# Designing a minibinder against ZapA

The target was the cell division protein ZapA from Aerococcaceae.

Target sequence: MSEKRRFNVTIAGRPYTIVGERSNEHMEAVVELVNTQLSQLSELAPQLSIMDHSILMAVNAVSDQLVKEARIMELEAELEQLKVASTSSKLNANIPYRK

Starting binder sequence: MTLKEKVIRLFLDLMDSILSLIGTISTGEIFRENSEKMEELEEALEEYGEQNGITENDFDYIEPNGDEENDKFAYFMYLVRAFQVVIADRRNQ

All structures and binding changes described here are the predictions of a computational model, and none was observed experimentally.

## The third helix and the loop before it

The first variant carried A88R, in the binder's third helix, where Ala88 only grazed the target's Gln65 and Glu69. It was predicted to bind worse than the starting design, which remained the reference, the best design so far. The arginine made no more of those neighbours than the alanine had. A nearby glutamate evidently did not guarantee a salt bridge, though the contacts leave the loss unexplained.

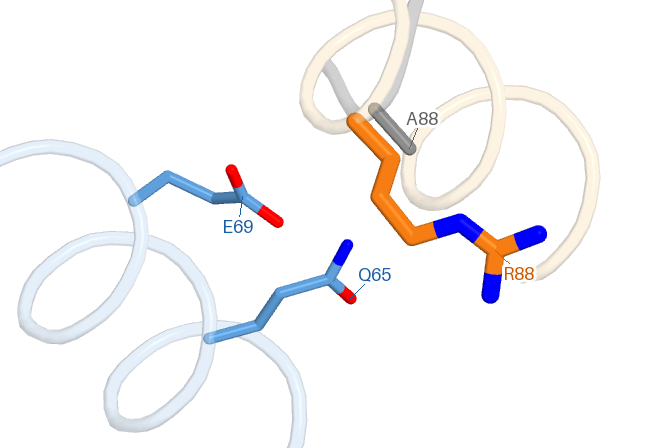
A88R beside the target's Gln65 and Glu69, with the old side chain in gray, the new one in orange and target residues in blue. Dashes in these pictures mark polar contacts in a single prediction; the description keeps to bonds found in a majority of the models.

D60V changed an aspartate in the binder's long loop that lay against the target's Gly20. The modelled interface deteriorated. Valine settled on the target's Ile18 instead, and although some packing was gained along the third helix, binder Glu56 and Phe59 lost their backbone hydrogen bonds to target Lys4, and binder Ile22 left target Asp52. The branched hydrophobe probably shifted the loop at a cost greater than its new contact repaid.

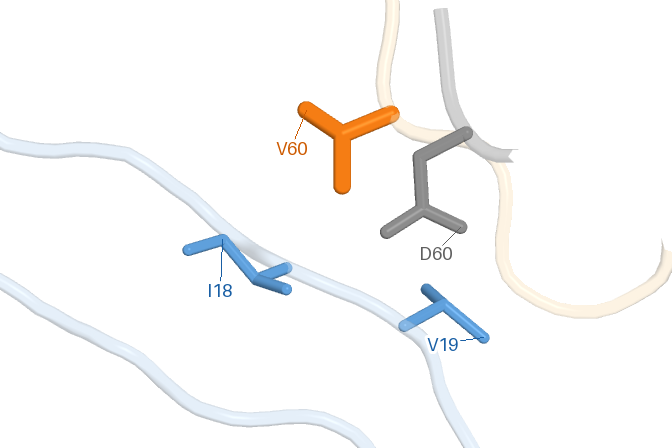
D60V with the target's Ile18 and Val19, the old binder superposed on the new pose.

In the third helix, F73L replaced a ring that rested on the target's Tyr16, Met51 and Ser54. This variant was predicted to bind better and became the reference. Leucine kept Tyr16 and Met51, while Ser54 was taken up by the binder's Met77; in the loop, binder Glu63 stopped packing against target Arg6. A smaller hydrophobe may have let the helix seat more comfortably where the target's strand and helix meet.

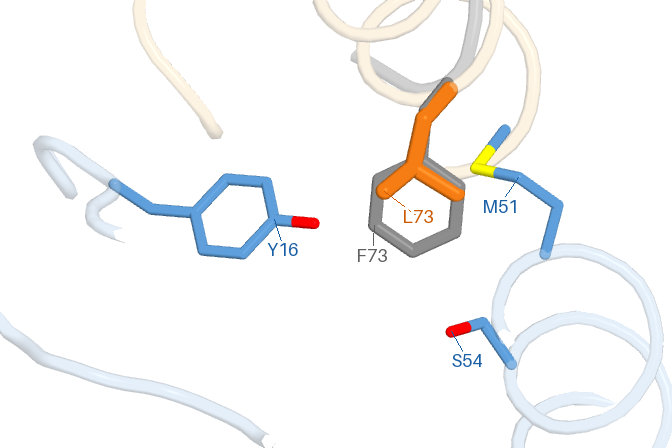
F73L among the target's Tyr16, Met51 and Ser54.

## The hydrophobic face of the target helix

F11H altered the binder's first helix, where Phe11 leaned on the target's Val62. Predicted binding was worse than for the reference. Histidine still reached Val62, so the likely difference was chemical: a smaller, polar imidazole makes a poorer partner for valine's methyl groups and costs more to remove from water.

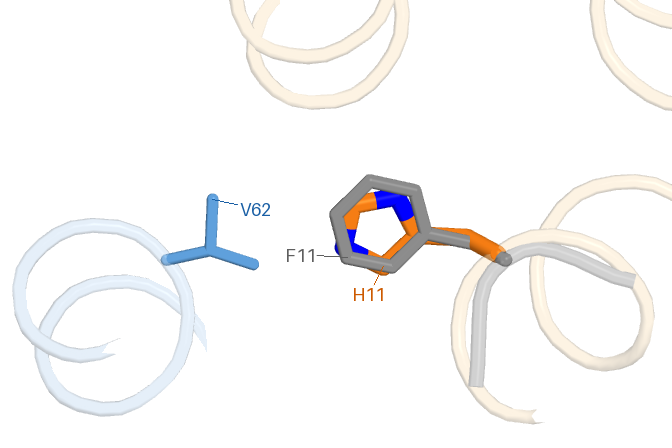
F11H next to the target's Val62.

Further along that helix, L19P substituted a leucine that sat against the target's Val59. The modelled interface deteriorated sharply. Proline still touched Val59, and binder Met15 now did too, so the damage was not a simple loss of contact. Proline lacks the amide hydrogen that a helix uses for its backbone bonding, and it probably distorted this part of the binding face.

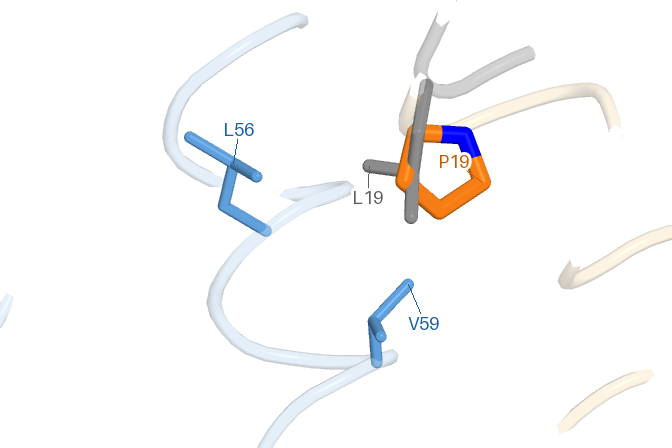
L19P with the target's Leu56 and Val59.

F76L, in the binder's third helix, exchanged a phenylalanine that covered the target's Ile55. The variant was predicted to bind far worse. Leucine held on to Ile55 and binder Met15 reached target Val59, but binder Phe31 came away from Ile55, and binder Met77 from the target's Ser54 and Ala58. The large ring seems to have supported a whole cluster of side chains. The same substitution that had helped three residues earlier was thus costly here.

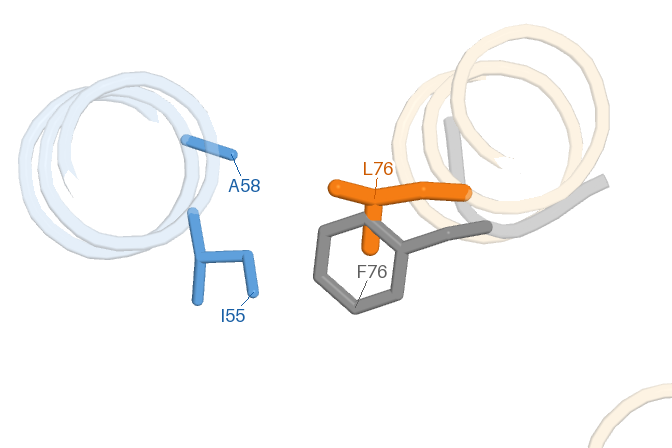
F76L beside the target's Ile55 and Ala58.

## Around the target's strands and Val62

I62L changed a residue of the binder's loop that, in the reference, only brushed the target's Tyr16 and Thr17. The modelled interface deteriorated. Leucine did pack against Tyr16, but binder Leu73 lost its own contact with that ring. Moving the branch point of the side chain may merely have displaced a more useful partner.

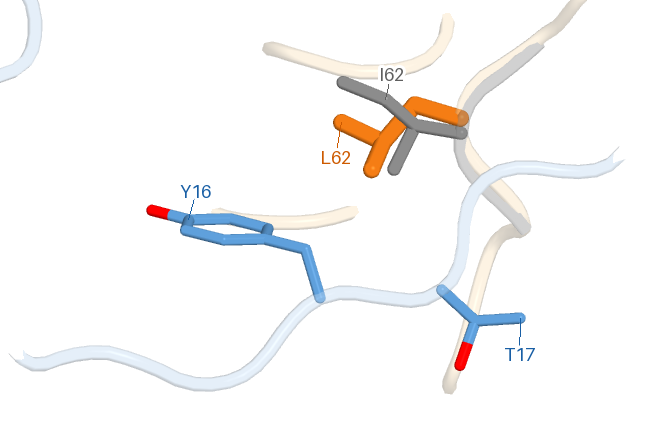
I62L near the target's Tyr16 and Thr17.

R81G removed an arginine from the binder's third helix that had no persistent contact with the target. The modelled interface improved, and this variant, which also carried F73L, became the reference. Glycine made no steady contact either, but binder Ile62 now packed against target Tyr16. Losing a long, charged side chain may have let the loop settle. The contacts explain little beyond that, and glycine ordinarily destabilizes a helix.

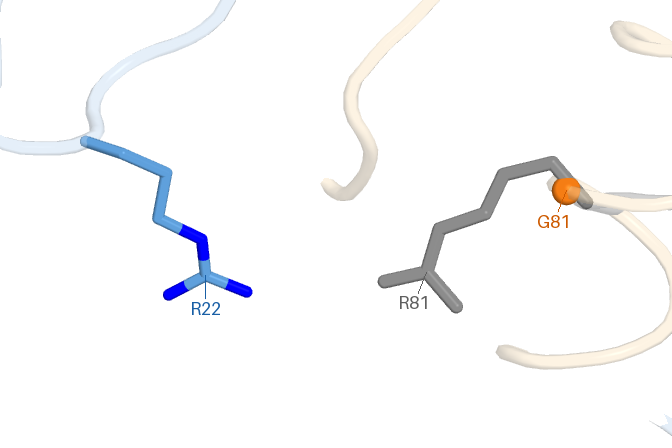
R81G with the target's Arg22.

F11Y returned to the binder's phenylalanine over target Val62. Predicted binding was essentially unchanged, and the reference kept Phe11. Tyrosine made the same contact. Taken with the histidine variant, this suggested that the site favored a six-membered aromatic ring and could accommodate a hydroxyl at its tip without profiting from it.

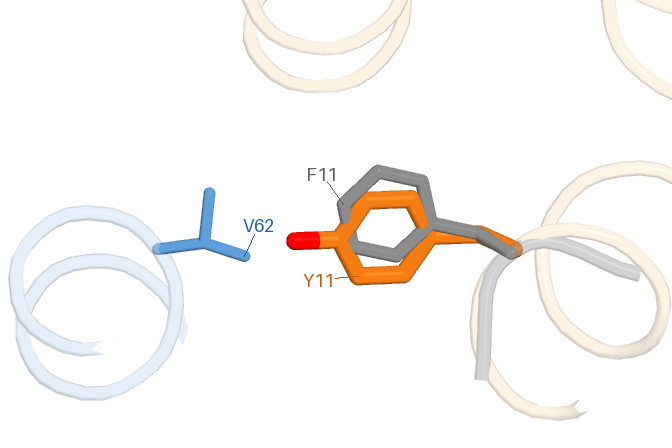
F11Y against the target's Val62.

F59Y added the same hydroxyl in the binder's long loop, where Phe59 formed a backbone hydrogen bond with the target's Lys4. This variant was predicted to bind worse. The hydrogen bond survived, but binder Ile62 slipped off target Tyr16. The hydroxyl may have disturbed how the loop lay, an indirect effect for which the contacts offer only weak evidence.

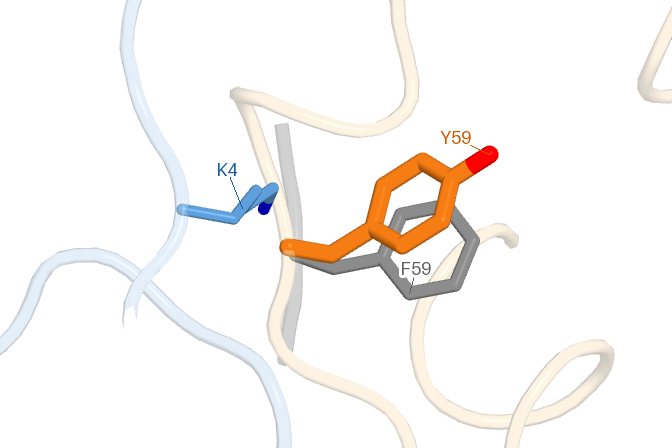
F59Y beside the target's Lys4.

L73S shortened the binder's leucine that lay on the target's Tyr16 and Met51. The modelled interface deteriorated. Serine hardly reached Met51 and no longer met Tyr16; binder Glu69 also lost target Met51, and binder Met77 lost target Ser54. Smaller was therefore not always better. The site appeared to need enough nonpolar bulk to bridge Tyr16 and Met51, with leucine fitting better than phenylalanine.

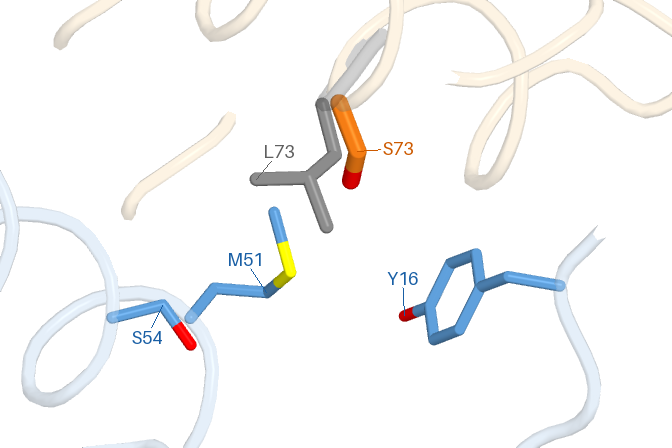
L73S with the target's Tyr16, Met51 and Ser54.

Y61R replaced a tyrosine in the binder's loop that both packed on the target's Val19 and paired with it through a main-chain hydrogen bond. The variant was predicted to bind about as well as the reference and was not carried forward. Arginine kept the main-chain bond but gave up the packing and brought its positive charge close to target Lys4. Binder Glu56 and Phe59 lost their bonds to Lys4, and binder Ile62 left target Tyr16. That so much could go without a penalty hinted that the backbone pairing mattered more than the side chain.

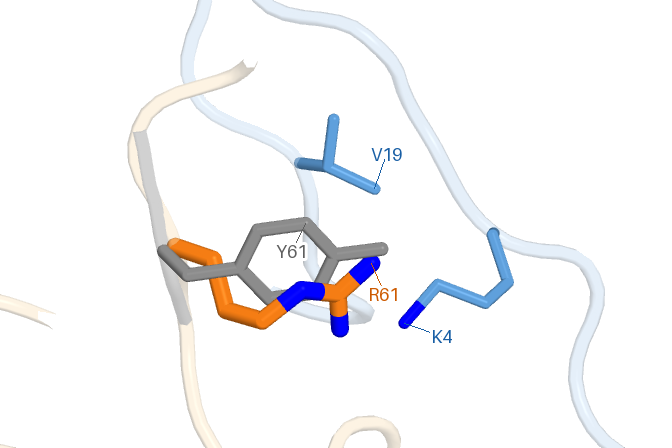
Y61R with the target's Lys4 and Val19.

I62G stripped the side chain from the neighbouring binder residue, which by now packed against the target's Tyr16. Predicted binding worsened. Glycine had no lasting contact, and binder Glu56, Asn57 and Phe59 all let go of target Lys4. New packing by binder Met15 on target Val59, and by binder Leu73 on target Ile55, did not compensate. Since leucine had also fared worse, isoleucine's particular shape probably helped to brace the loop against the strand.

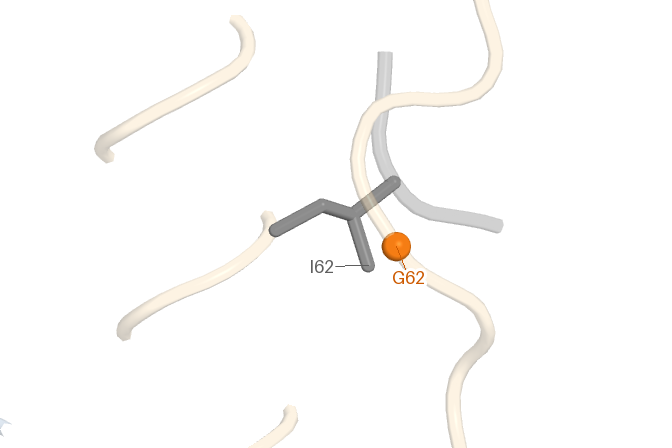
I62G, with the old binder superposed on the new pose and no target residue near enough to be drawn.

## The polar rim

E69K reversed the charge of the binder's Glu69, a third-helix residue that formed a salt bridge with target Arg14 and touched target Met51. The modelled interface neither improved nor deteriorated appreciably, so the reference stood. Lysine lost the bridge and only skimmed Met51. The ion pair was probably worth little, as is common where water competes for both charges.

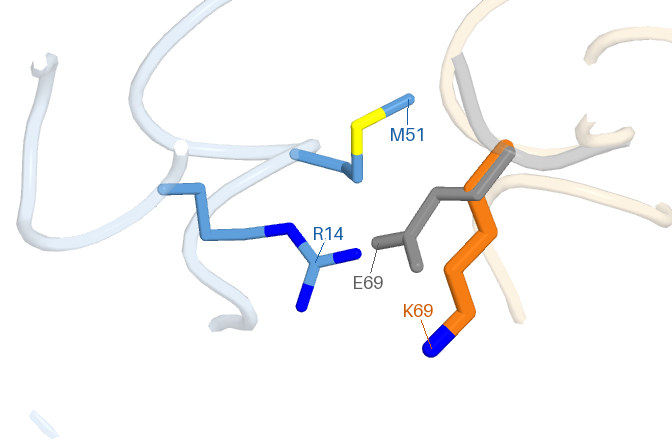
E69K near the target's Arg14 and Met51.

E56D shortened an acidic residue in the binder's loop that made a backbone hydrogen bond with target Lys4. Predicted binding stayed about level, and the substitution was not kept. Aspartate preserved both the bond and the charge, so side-chain length presumably counted for little here.

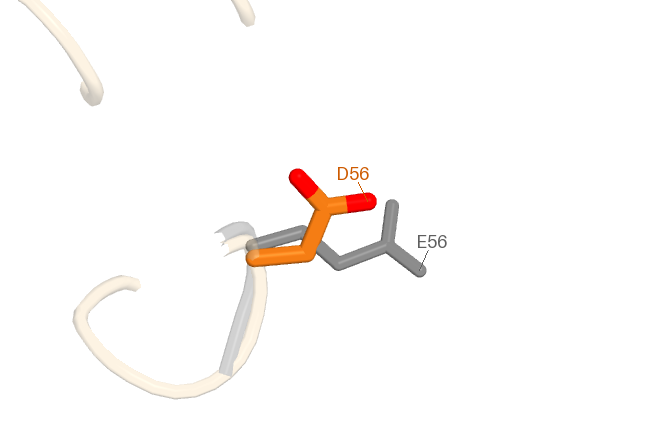
E56D, with no target residue near enough to be drawn.

E69N put a neutral amide in place of the binder glutamate that paired with target Arg14 and lay against target Met51. Again the modelled interface was much the same, and the glutamate stayed. Asparagine made only glancing contact with either residue. With negative, positive and neutral side chains all faring alike, the salt bridge looked dispensable.

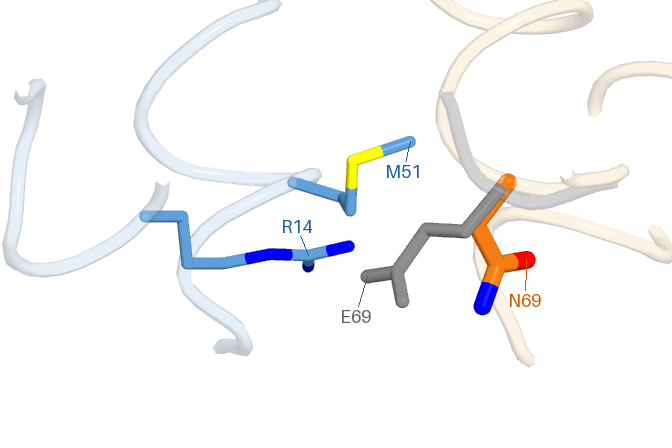
E69N near the target's Arg14 and Met51.

T27S took a methyl group from the binder's second helix, where Thr27 hydrogen-bonded to the target's Ser49 and Asp52 and packed on its Met51. There was no clear change in predicted binding, and the reference was retained. Serine kept Met51 but lost the hydrogen bonds. Binder Phe31 moved onto Met51 as binder Glu69 left it, and binder Met77 lost target Ser54. The bonds may have contributed little, or the repacking may have offset their loss.

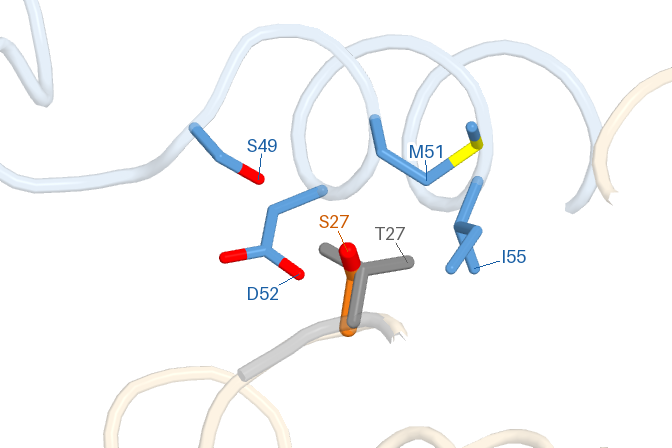
T27S among the target's Ser49, Met51, Asp52 and Ile55.

## What ZapA wants from a binder

The best design carried F73L and R81G. It was predicted to bind far better than the starting design, and its interface was modelled with confidence.

Final binder sequence: MTLKEKVIRLFLDLMDSILSLIGTISTGEIFRENSEKMEELEEALEEYGEQNGITENDFDYIEPNGDEENDKLAYFMYLVGAFQVVIADRRNQ

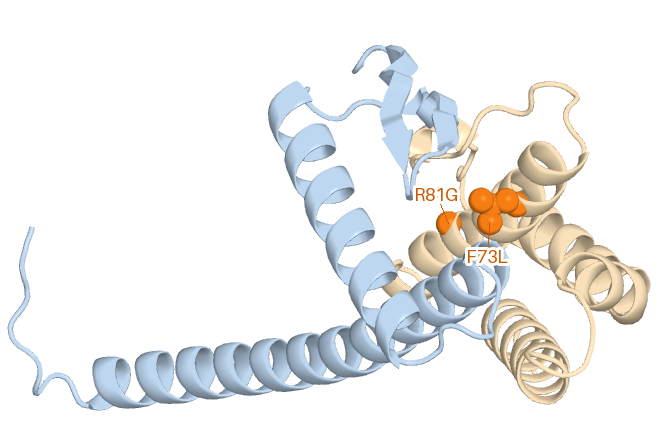
The whole final complex, with the target in pale blue, the binder in pale orange and the side chains that differ from the start as orange spheres.

The predictions favored, above all, close nonpolar cover for the target helix bearing Met51, Ile55, Ala58, Val59 and Val62. On the binder, that meant phenylalanine at 76 over Ile55, helix-compatible leucine at 19 over Val59, phenylalanine or tyrosine at 11 over Val62, and mid-sized leucine at 73 between Tyr16 and Met51. Binder Ile22, Phe31, Met77, Val80, Phe83, Gln84 and Ile87 completed this face, although none was varied.

Along the target's strand, the models favored a binder loop that paired through the backbone of residues 61 and 63 with Val19 and Thr17, and that kept Phe59, Asp60 and Ile62. Glycine was preferred to arginine at binder position 81, for reasons that remained uncertain. The binder's polar contacts at 27 and 69 could be lost at little predicted cost, and positions 56 and 61 tolerated the substitutions tried.

The predictions argued against proline in the first helix, a smaller side chain at 76, histidine at 11, serine at 73 and arginine at 88. They also argued against reshaping the loop for the sake of a new hydrophobic contact, since such gains came with losses elsewhere.